Client: My target is a Pseudomonadota protein containing an antitoxin Xre/MbcA/ParS-like toxin-binding domain. Its sequence is: MNTTSAVELQTLATLPFESARTEAGDLLGGAKLLKRMPSSRAEVHAAIVHGIPYSALFFLTDRITILSEVDVANVIGISARTLRRQKDEPKKSMPTDLASKTWLFAETLAKAAEVFGGKAEAERWMSEHAMGLDGARPIDLLRTLQGAELVNEFLGRLEYGVYN

My starting design is a 72-residue minibinder: SEEEEEDIEELMALRKLLRIIVRFQFKLQRFMRENGLEGNPFLRRLLRAFQEMYDEVNERFMRVLRRYRRRQ

Modelled complex:
């Protein structure tokens, strides 16, 4: 929790809202699948540790319409075979590493959707070579923590909010 | 303070400009791809001009942001 700049946080809150965490939760099935919608970094951490079900992952992946299954699988770190097997146990919790990558992907998709005017446009942007990212595809950058930081820094400059 | 409010207003304006540039670049790239124009030298030059504009605006944005943070 950021406590060092309450005036800065309040001022930045009057800019466009930080909706990516809430909209990431919606992409994962909302309160129905997550039990409670996380609204802060601390709450996301707690949700991941308590266990996010595979049904949230399936809700997200079943609604991907433009990004390839291979690209999404590479970002979240699950093989197509494992994903198919887990469909028999949708209430089982994801391992924390998988849940973390899934949440990061959902957050990034939500941020891009806000910047580019919709989820379909965000998927297209993520699959295409972005000039603002030195010609890399955002989906390829998301395969590593360092690349994800580049994508989120780029998107963060286009939202309100001060990230560092 | 008055200086902090000026910085916040400038950051807001620069962010809006960055969004406009990026959205336009994205749409122009798609237009070029959908119409087989990726090799068109005029349109490639236009994309580079928007990238240069982005870089200048972003550099200013980062300077203002760092100044704002130092005042905190």
């Amino acid at each position: 929790m950021n406590t060092t700049s309450a005036v800065e946080l309040q001022t930045l809150a009057t800019l466009p809202f930080e909706s990516a965490r809430t909209e990431a939760g919606d992409l994962l099935g909302g309160a129905k699948l997550l039990k409670r919608m996380p609204s802060s970094r601390a709450e996301v951490h707690a949700a991941i540790v308590h266990g996010i079900p595979y049904s949230a992952l399936f809700f997200l992946t079943d609604r991907i319409t433009i990004l390839s299954e291979v690209d999404v699988a590479n970002v979240i770190g699950i093989s197509a075979r494992t994903l198919r097997r887990q469909k028999d146990e949708p209430k089982k919790s994801m391992p924390t590493d998988l849940a973390s990558k899934t949440w990061l992907f959902a957050e990034t998709l939500a941020k891009a959707a806000e910047v580019f005017g919709g989820k379909a446009e965000a998927e297209r942007w993520m699959s295409e070579h972005a000039m603002g990212l030195d010609g890399a595809r955002p989906i390829d950058l998301l395969r590593t923590l360092q690349g994800a930081e580049l994508v989120n820094e780029f998107l963060g400059r286009l939202e309100y909010g001060v990230y560092n | 303070s008055e200086e902090e409010e000026e910085d916040i207003e400038e950051l807001m304006a620069l962010r809006k400009l960055l969004r406009i540039i990026v959205r336009f670049q994205f749409k122009l790239q798609r237009f070029m791809r959908e119409n087989g124009l990726e090799g068109n030298p005029f349109l490639r030059r236009l994309l580079r001009a928007f990238q240069e504009m982005y870089d200048e605006v972003n550099e200013r944005f980062m300077r203002v942001l760092r100044r704002y943070r130092r005042r905190q």

Where does it sit?

Consultant: Its two helices cover a mostly helical site, where the target's hydrophobic F116, W125, M131, F154 and L158 are accompanied by charged E121, R124, E128 and R157. All structures and binding changes here come from computed predictions of each variant's interface, not from measurements.

Client: Call the best design so far the parent. What happens with the binder swaps F26→Y and Q51→E?

Consultant: They are predicted to be strongly deleterious. In the parent, F26 on helix 1 rests against target F116, W125 and R124, while Q51 on helix 2 grazes target M131 and G132. The mutant cannot be placed reliably. Burying a hydroxyl may be costly, but either swap could be responsible.

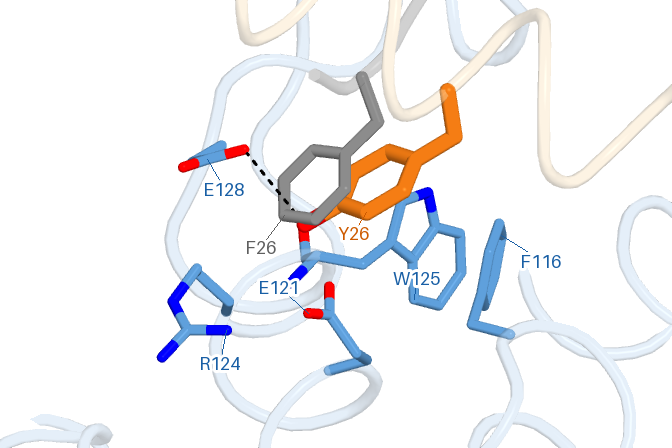
F26→Y near target F116, R124 and W125, with the old side chain gray, the new one orange and target residues blue. These views use one predicted model apiece and draw its polar contacts as dashes; a bond that most other predictions lack is treated as absent in the text.

Client: And M12→R with R30→V?

Consultant: This pair is predicted to be beneficial and is carried forward. On helix 1, R30 paired with target E121 but sat near the positive target R124. Valine packs against that arginine, plausibly relieving repulsion. R12 adds a salt bridge to target E8, where methionine had no stable contact. The pose also shifts, so credit is hard to assign.

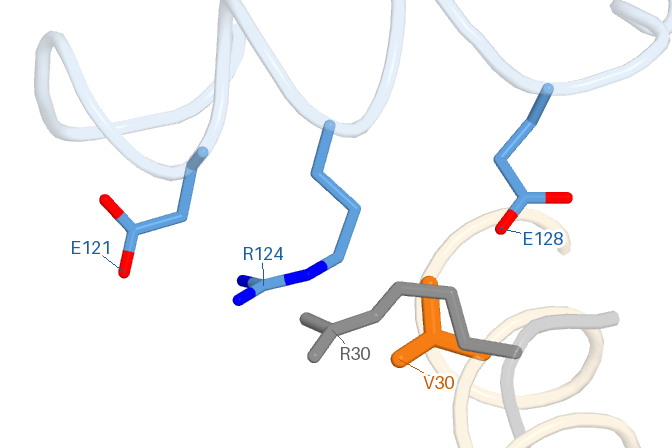
R30→V beside target E121, R124 and E128.

Client: What about I8→L and E34→D?

Consultant: The prediction is beneficial, and both stay. Binder position 8 loses its contact with target S5, while position 34 goes from brushing target R124 to forming a salt bridge with it. The shorter acid may place its charge better.

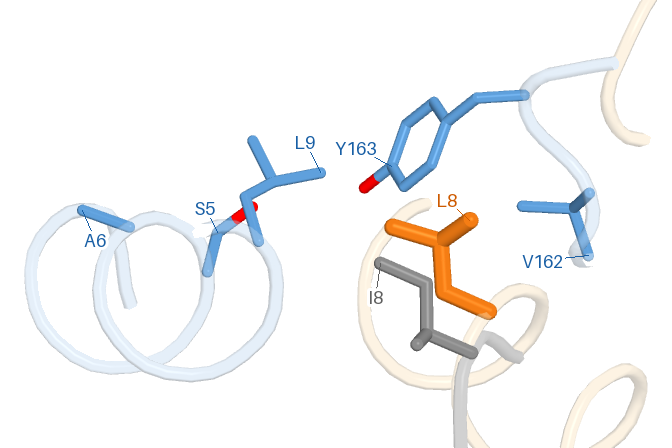
I8→L near target S5, A6 and L9.

Client: How do R19→Y and R33→W fare?

Consultant: They are predicted to be highly deleterious, so the parent stands. R19 had a salt bridge to target E114 and a hydrogen bond to the target's L158 backbone; R33 paired with target E128. Tyrosine now lies against target V115, and tryptophan against target R124 and E128. Aromatic packing seems a poor replacement for those polar links.

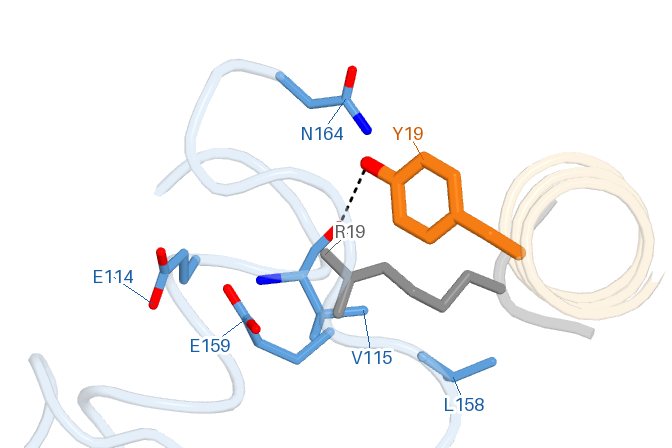
R19→Y with target E114, V115 and L158.

Client: What do F50→L and Q72→L do?

Consultant: They are predicted to be beneficial, giving a new parent. The contacts don't explain why: position 50 on helix 2 only skims target M131 with either side chain, and the binder's terminal residue 72 has no consistent partner before or after.

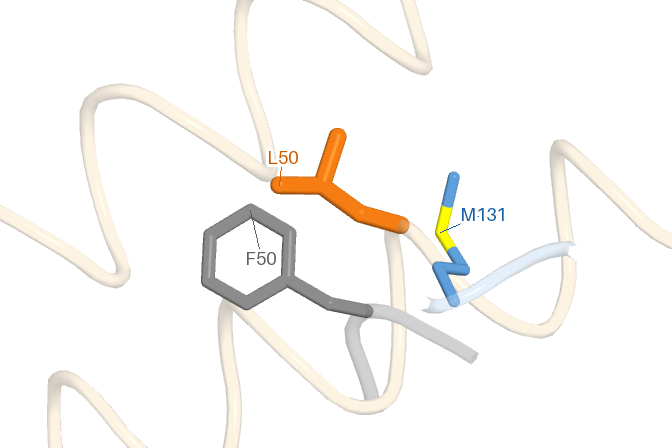
F50→L next to target M131.

Client: And K27→E with L50→I?

Consultant: That mutant is predicted to be deleterious and is dropped. Isoleucine packs more fully on target M131 than leucine did, while binder position 27 remains without a steady contact. The interface offers no clear cause, though isoleucine's lower helix propensity or the charge reversal might matter.

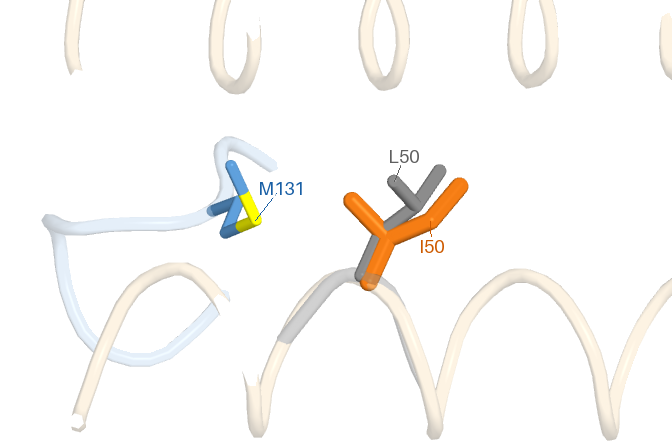
L50→I by target M131, with the old binder overlaid on the new pose.

Client: Suppose K16→R, R23→K, Q25→D and F61→D come together?

Consultant: The set is predicted to be beneficial, and all four are kept. On helix 2, F61 leaned on target R157; aspartate makes a salt bridge with it, a plausible but unisolated contribution. K23 preserves the hydrogen bond to the target's V115 backbone, D25 still meets target M131, and R16 just reaches target G161 and N164. Meanwhile, binder R19 trades its bonds to target E114 and L158 for contact with V115.

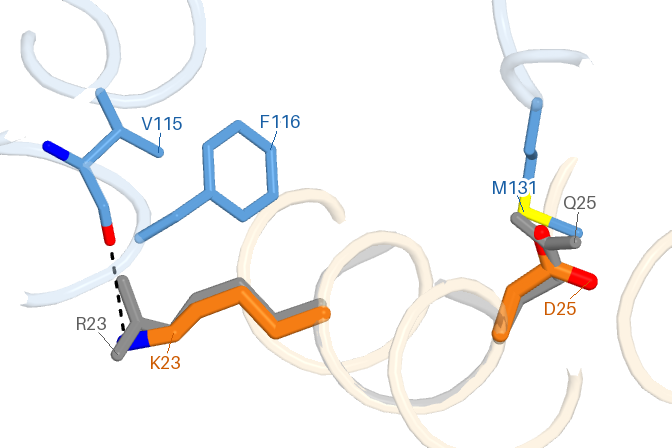
R23→K and Q25→D near target V115, F116 and M131, with the old binder overlaid on the new pose.

Client: What follows from R15→N and Q29→H?

Consultant: A deleterious effect is predicted, so neither is retained. R15 lay along target R157 and Y160, whereas asparagine meets target G161 instead. Histidine loses Q29's hydrogen bond to the target's H129 backbone. Both helix 1 positions may need a longer reach.

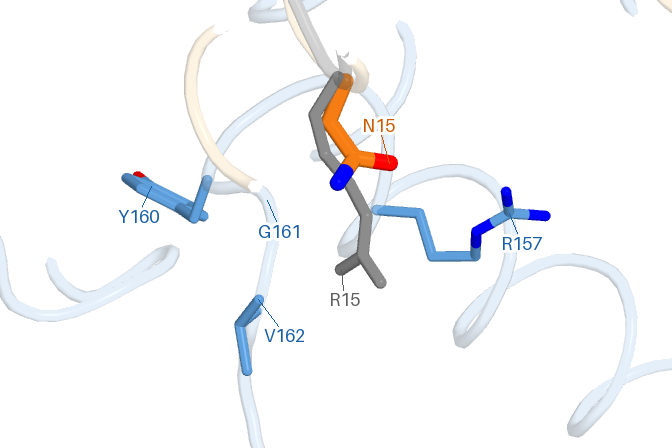
R15→N among target R157, Y160 and G161.

Client: How about V22→A and L50→Q?

Consultant: These are predicted to be strongly deleterious, leaving the parent in place. V22 nestles among target F116, M131, F154 and L158, which alanine scarcely reaches. Binder position 50 stays at the fringe of target M131. An underfilled hydrophobic pocket is the likelier cause, though the glutamine may contribute.

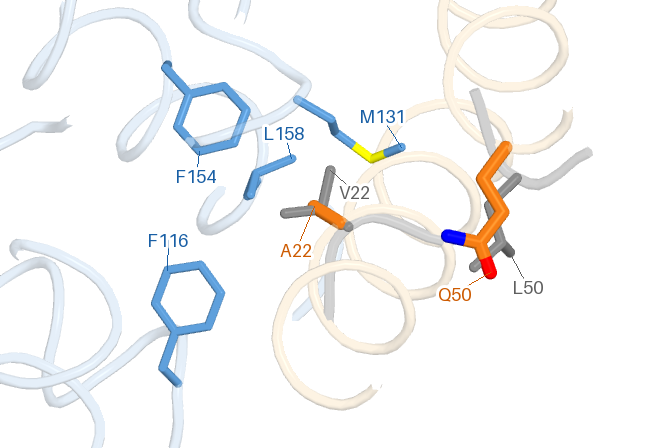
V22→A and L50→Q with target F116, M131, F154 and L158.

Client: And F26→G plus R33→A?

Consultant: The mutant is predicted to be severely deleterious and is discarded. Glycine removes the ring that contacted target F116, E121, R124, W125 and E128, and alanine gives up the salt bridge to target E128. Binder K23 and Q29 also lose their hydrogen bonds to the target backbone. Glycine may loosen helix 1 as well.

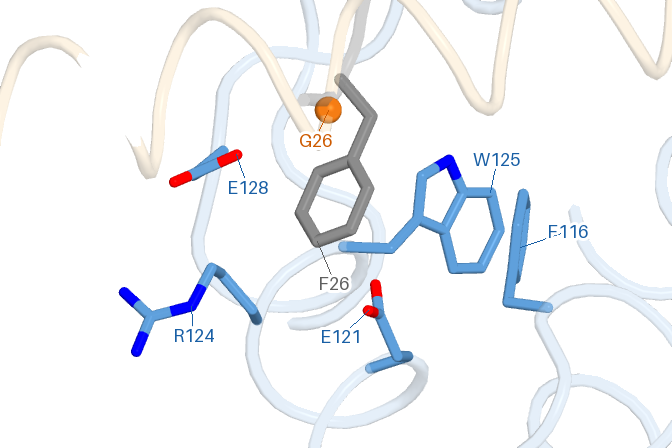
F26→G facing target F116, R124, W125 and E128.

Client: What is the effect of E4→H with R15→F?

Consultant: It is predicted to be deleterious, and the parent holds. H4 settles against target M1, which glutamate only brushed. Phenylalanine keeps R15's packing on target R157 and Y160 while removing a like-charge pairing, so the contacts leave this loss unexplained.

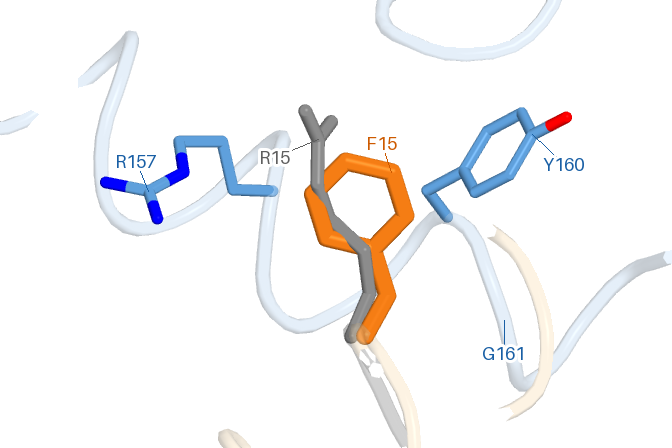
R15→F alongside target R157 and Y160.

Client: And E4→K with L11→I?

Consultant: That is predicted to be neutral and is not adopted. Binder position 4 loses its faint contact with the target's N-terminus, while position 11 goes from grazing target Y160 to packing against it. These changes may be minor, or may cancel.

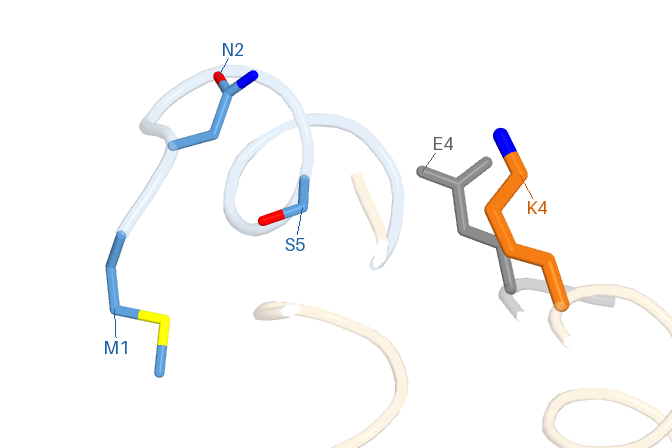
E4→K near target M1, N2 and S5.

Client: Where do A13→E and Q29→K lead?

Consultant: They are predicted to be beneficial, and both join the parent. Lysine keeps glutamine's hydrogen bond to the target's H129 backbone, and binder position 13 has no lasting contact either way. Binder R33 no longer sits close to target R124. Less repulsion or a charged hydrogen-bond donor could help, but neither explanation is certain.

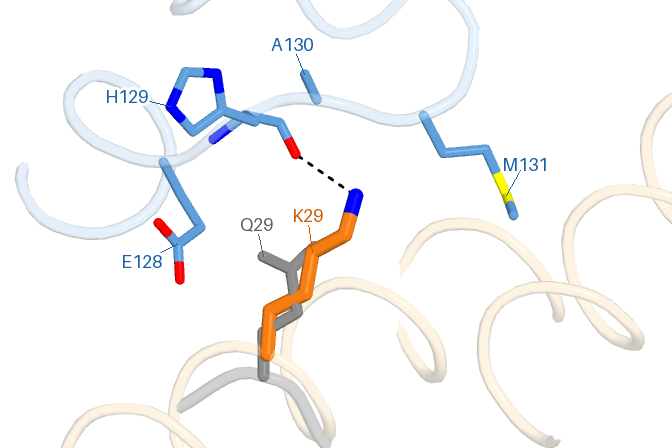
Q29→K beside target E128 and H129.

Client: What about N58→W and L72→F?

Consultant: The prediction is deleterious, so they are left out. On helix 2, tryptophan replaces N58's hydrogen bond to target R157 with packing, and binder R19 loses contact with target L158. Residue 72, which by now rests on target A6, still does so as phenylalanine. Target R157 may prefer polar partners on this helix.

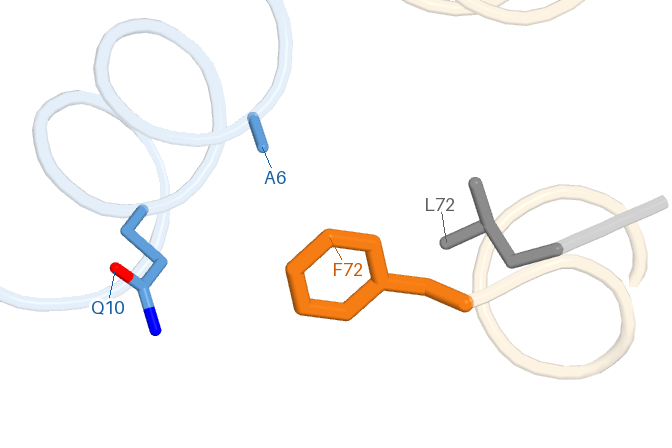
L72→F by target A6 and Q10.

Client: How do K29→R and M32→I compare with the parent?

Consultant: They are predicted to be neutral, and the parent is unchanged. Arginine loses the bond to the target's H129 backbone, while binder position 32 stays off the interface. Binder R33 gains packing against target E128, which may compensate.

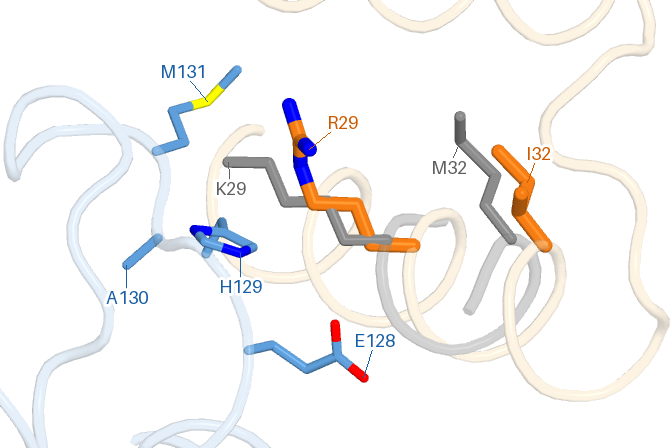
K29→R and M32→I near target E128, H129 and M131.

Client: And R19→K with V22→D?

Consultant: This pair is predicted to be strongly deleterious and is rejected. Lysine keeps R19's contacts with target L158 and V162 and adds a salt bridge to target E159. Aspartate bonds to the target's G132 backbone, but of valine's hydrophobic partners it retains only F154. Placing a charge in that greasy pocket probably outweighs the new polar links.

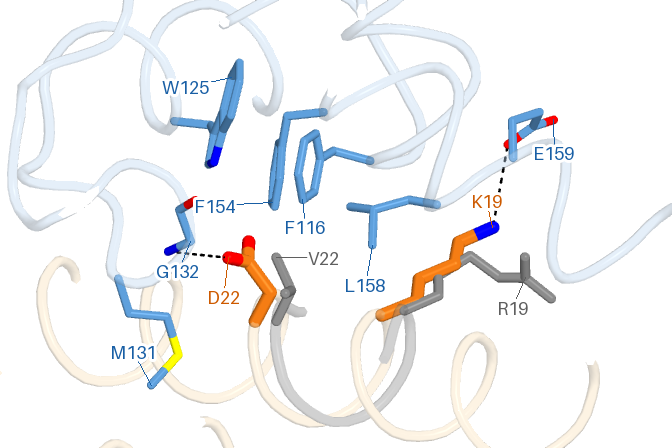
R19→K and V22→D with target F116, G132, F154, L158 and E159.

Client: What do L11→V and L72→I give?

Consultant: A neutral result is predicted, so neither is taken up. Valine packs against target Y160, which L11 hardly reached, while I72 sits more loosely by target A6. Both positions seem tolerant of similar aliphatic side chains.

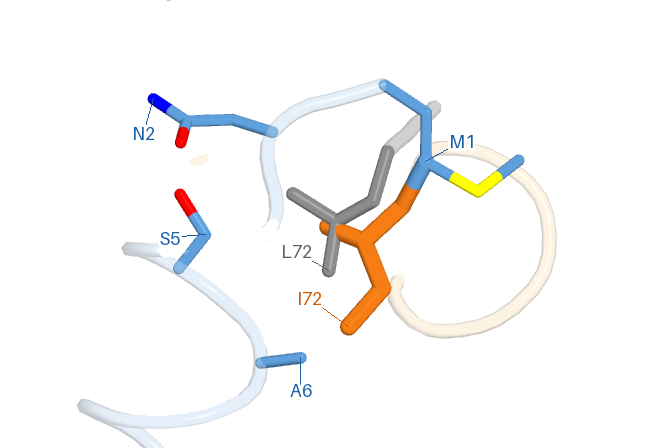
L72→I near target N2 and A6.

Client: Which design comes out best overall?

Consultant: The one carrying I8→L, M12→R, A13→E, K16→R, R23→K, Q25→D, Q29→K, R30→V, E34→D, F50→L, F61→D and Q72→L. Together these are predicted to be strongly beneficial relative to the start, with a confidently modelled interface. Its sequence is: SEEEEEDLEELRELRRLLRIIVKFDFKLKVFMRDNGLEGNPFLRRLLRALQEMYDEVNERDMRVLRRYRRRL

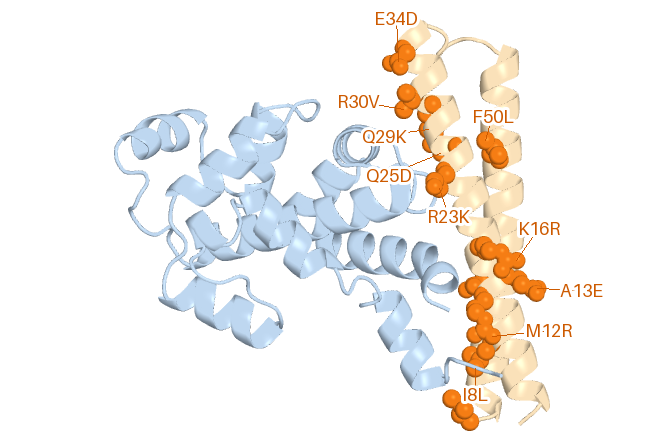
The final complex, with the target pale blue, the binder pale orange and side chains that differ from the start as orange spheres.

Client: So what does this target want from a binder?

Consultant: The predictions favor a hydrophobic center on helix 1, with V22 filling the pocket of target F116, M131, F154 and L158, and F26 against target F116 and W125. From helix 2, Y54 adds packing on target M131 and F154.

Around that center, they favor complementary polar groups: binder D34 for target R124, R33 for target E128, and N58 and D61 for target R157. Long donors at binder positions 23 and 29 reach the target backbone, arginines remain preferred at 15 and 19, and an uncharged valine suits position 30.

They argue against shrinking or adding polarity to binder positions 22 and 26, and against exchanging the polar contacts at 19, 33 and 58 for bulky aromatics. Because every mutant combines swaps, each of these single-position preferences is an inference.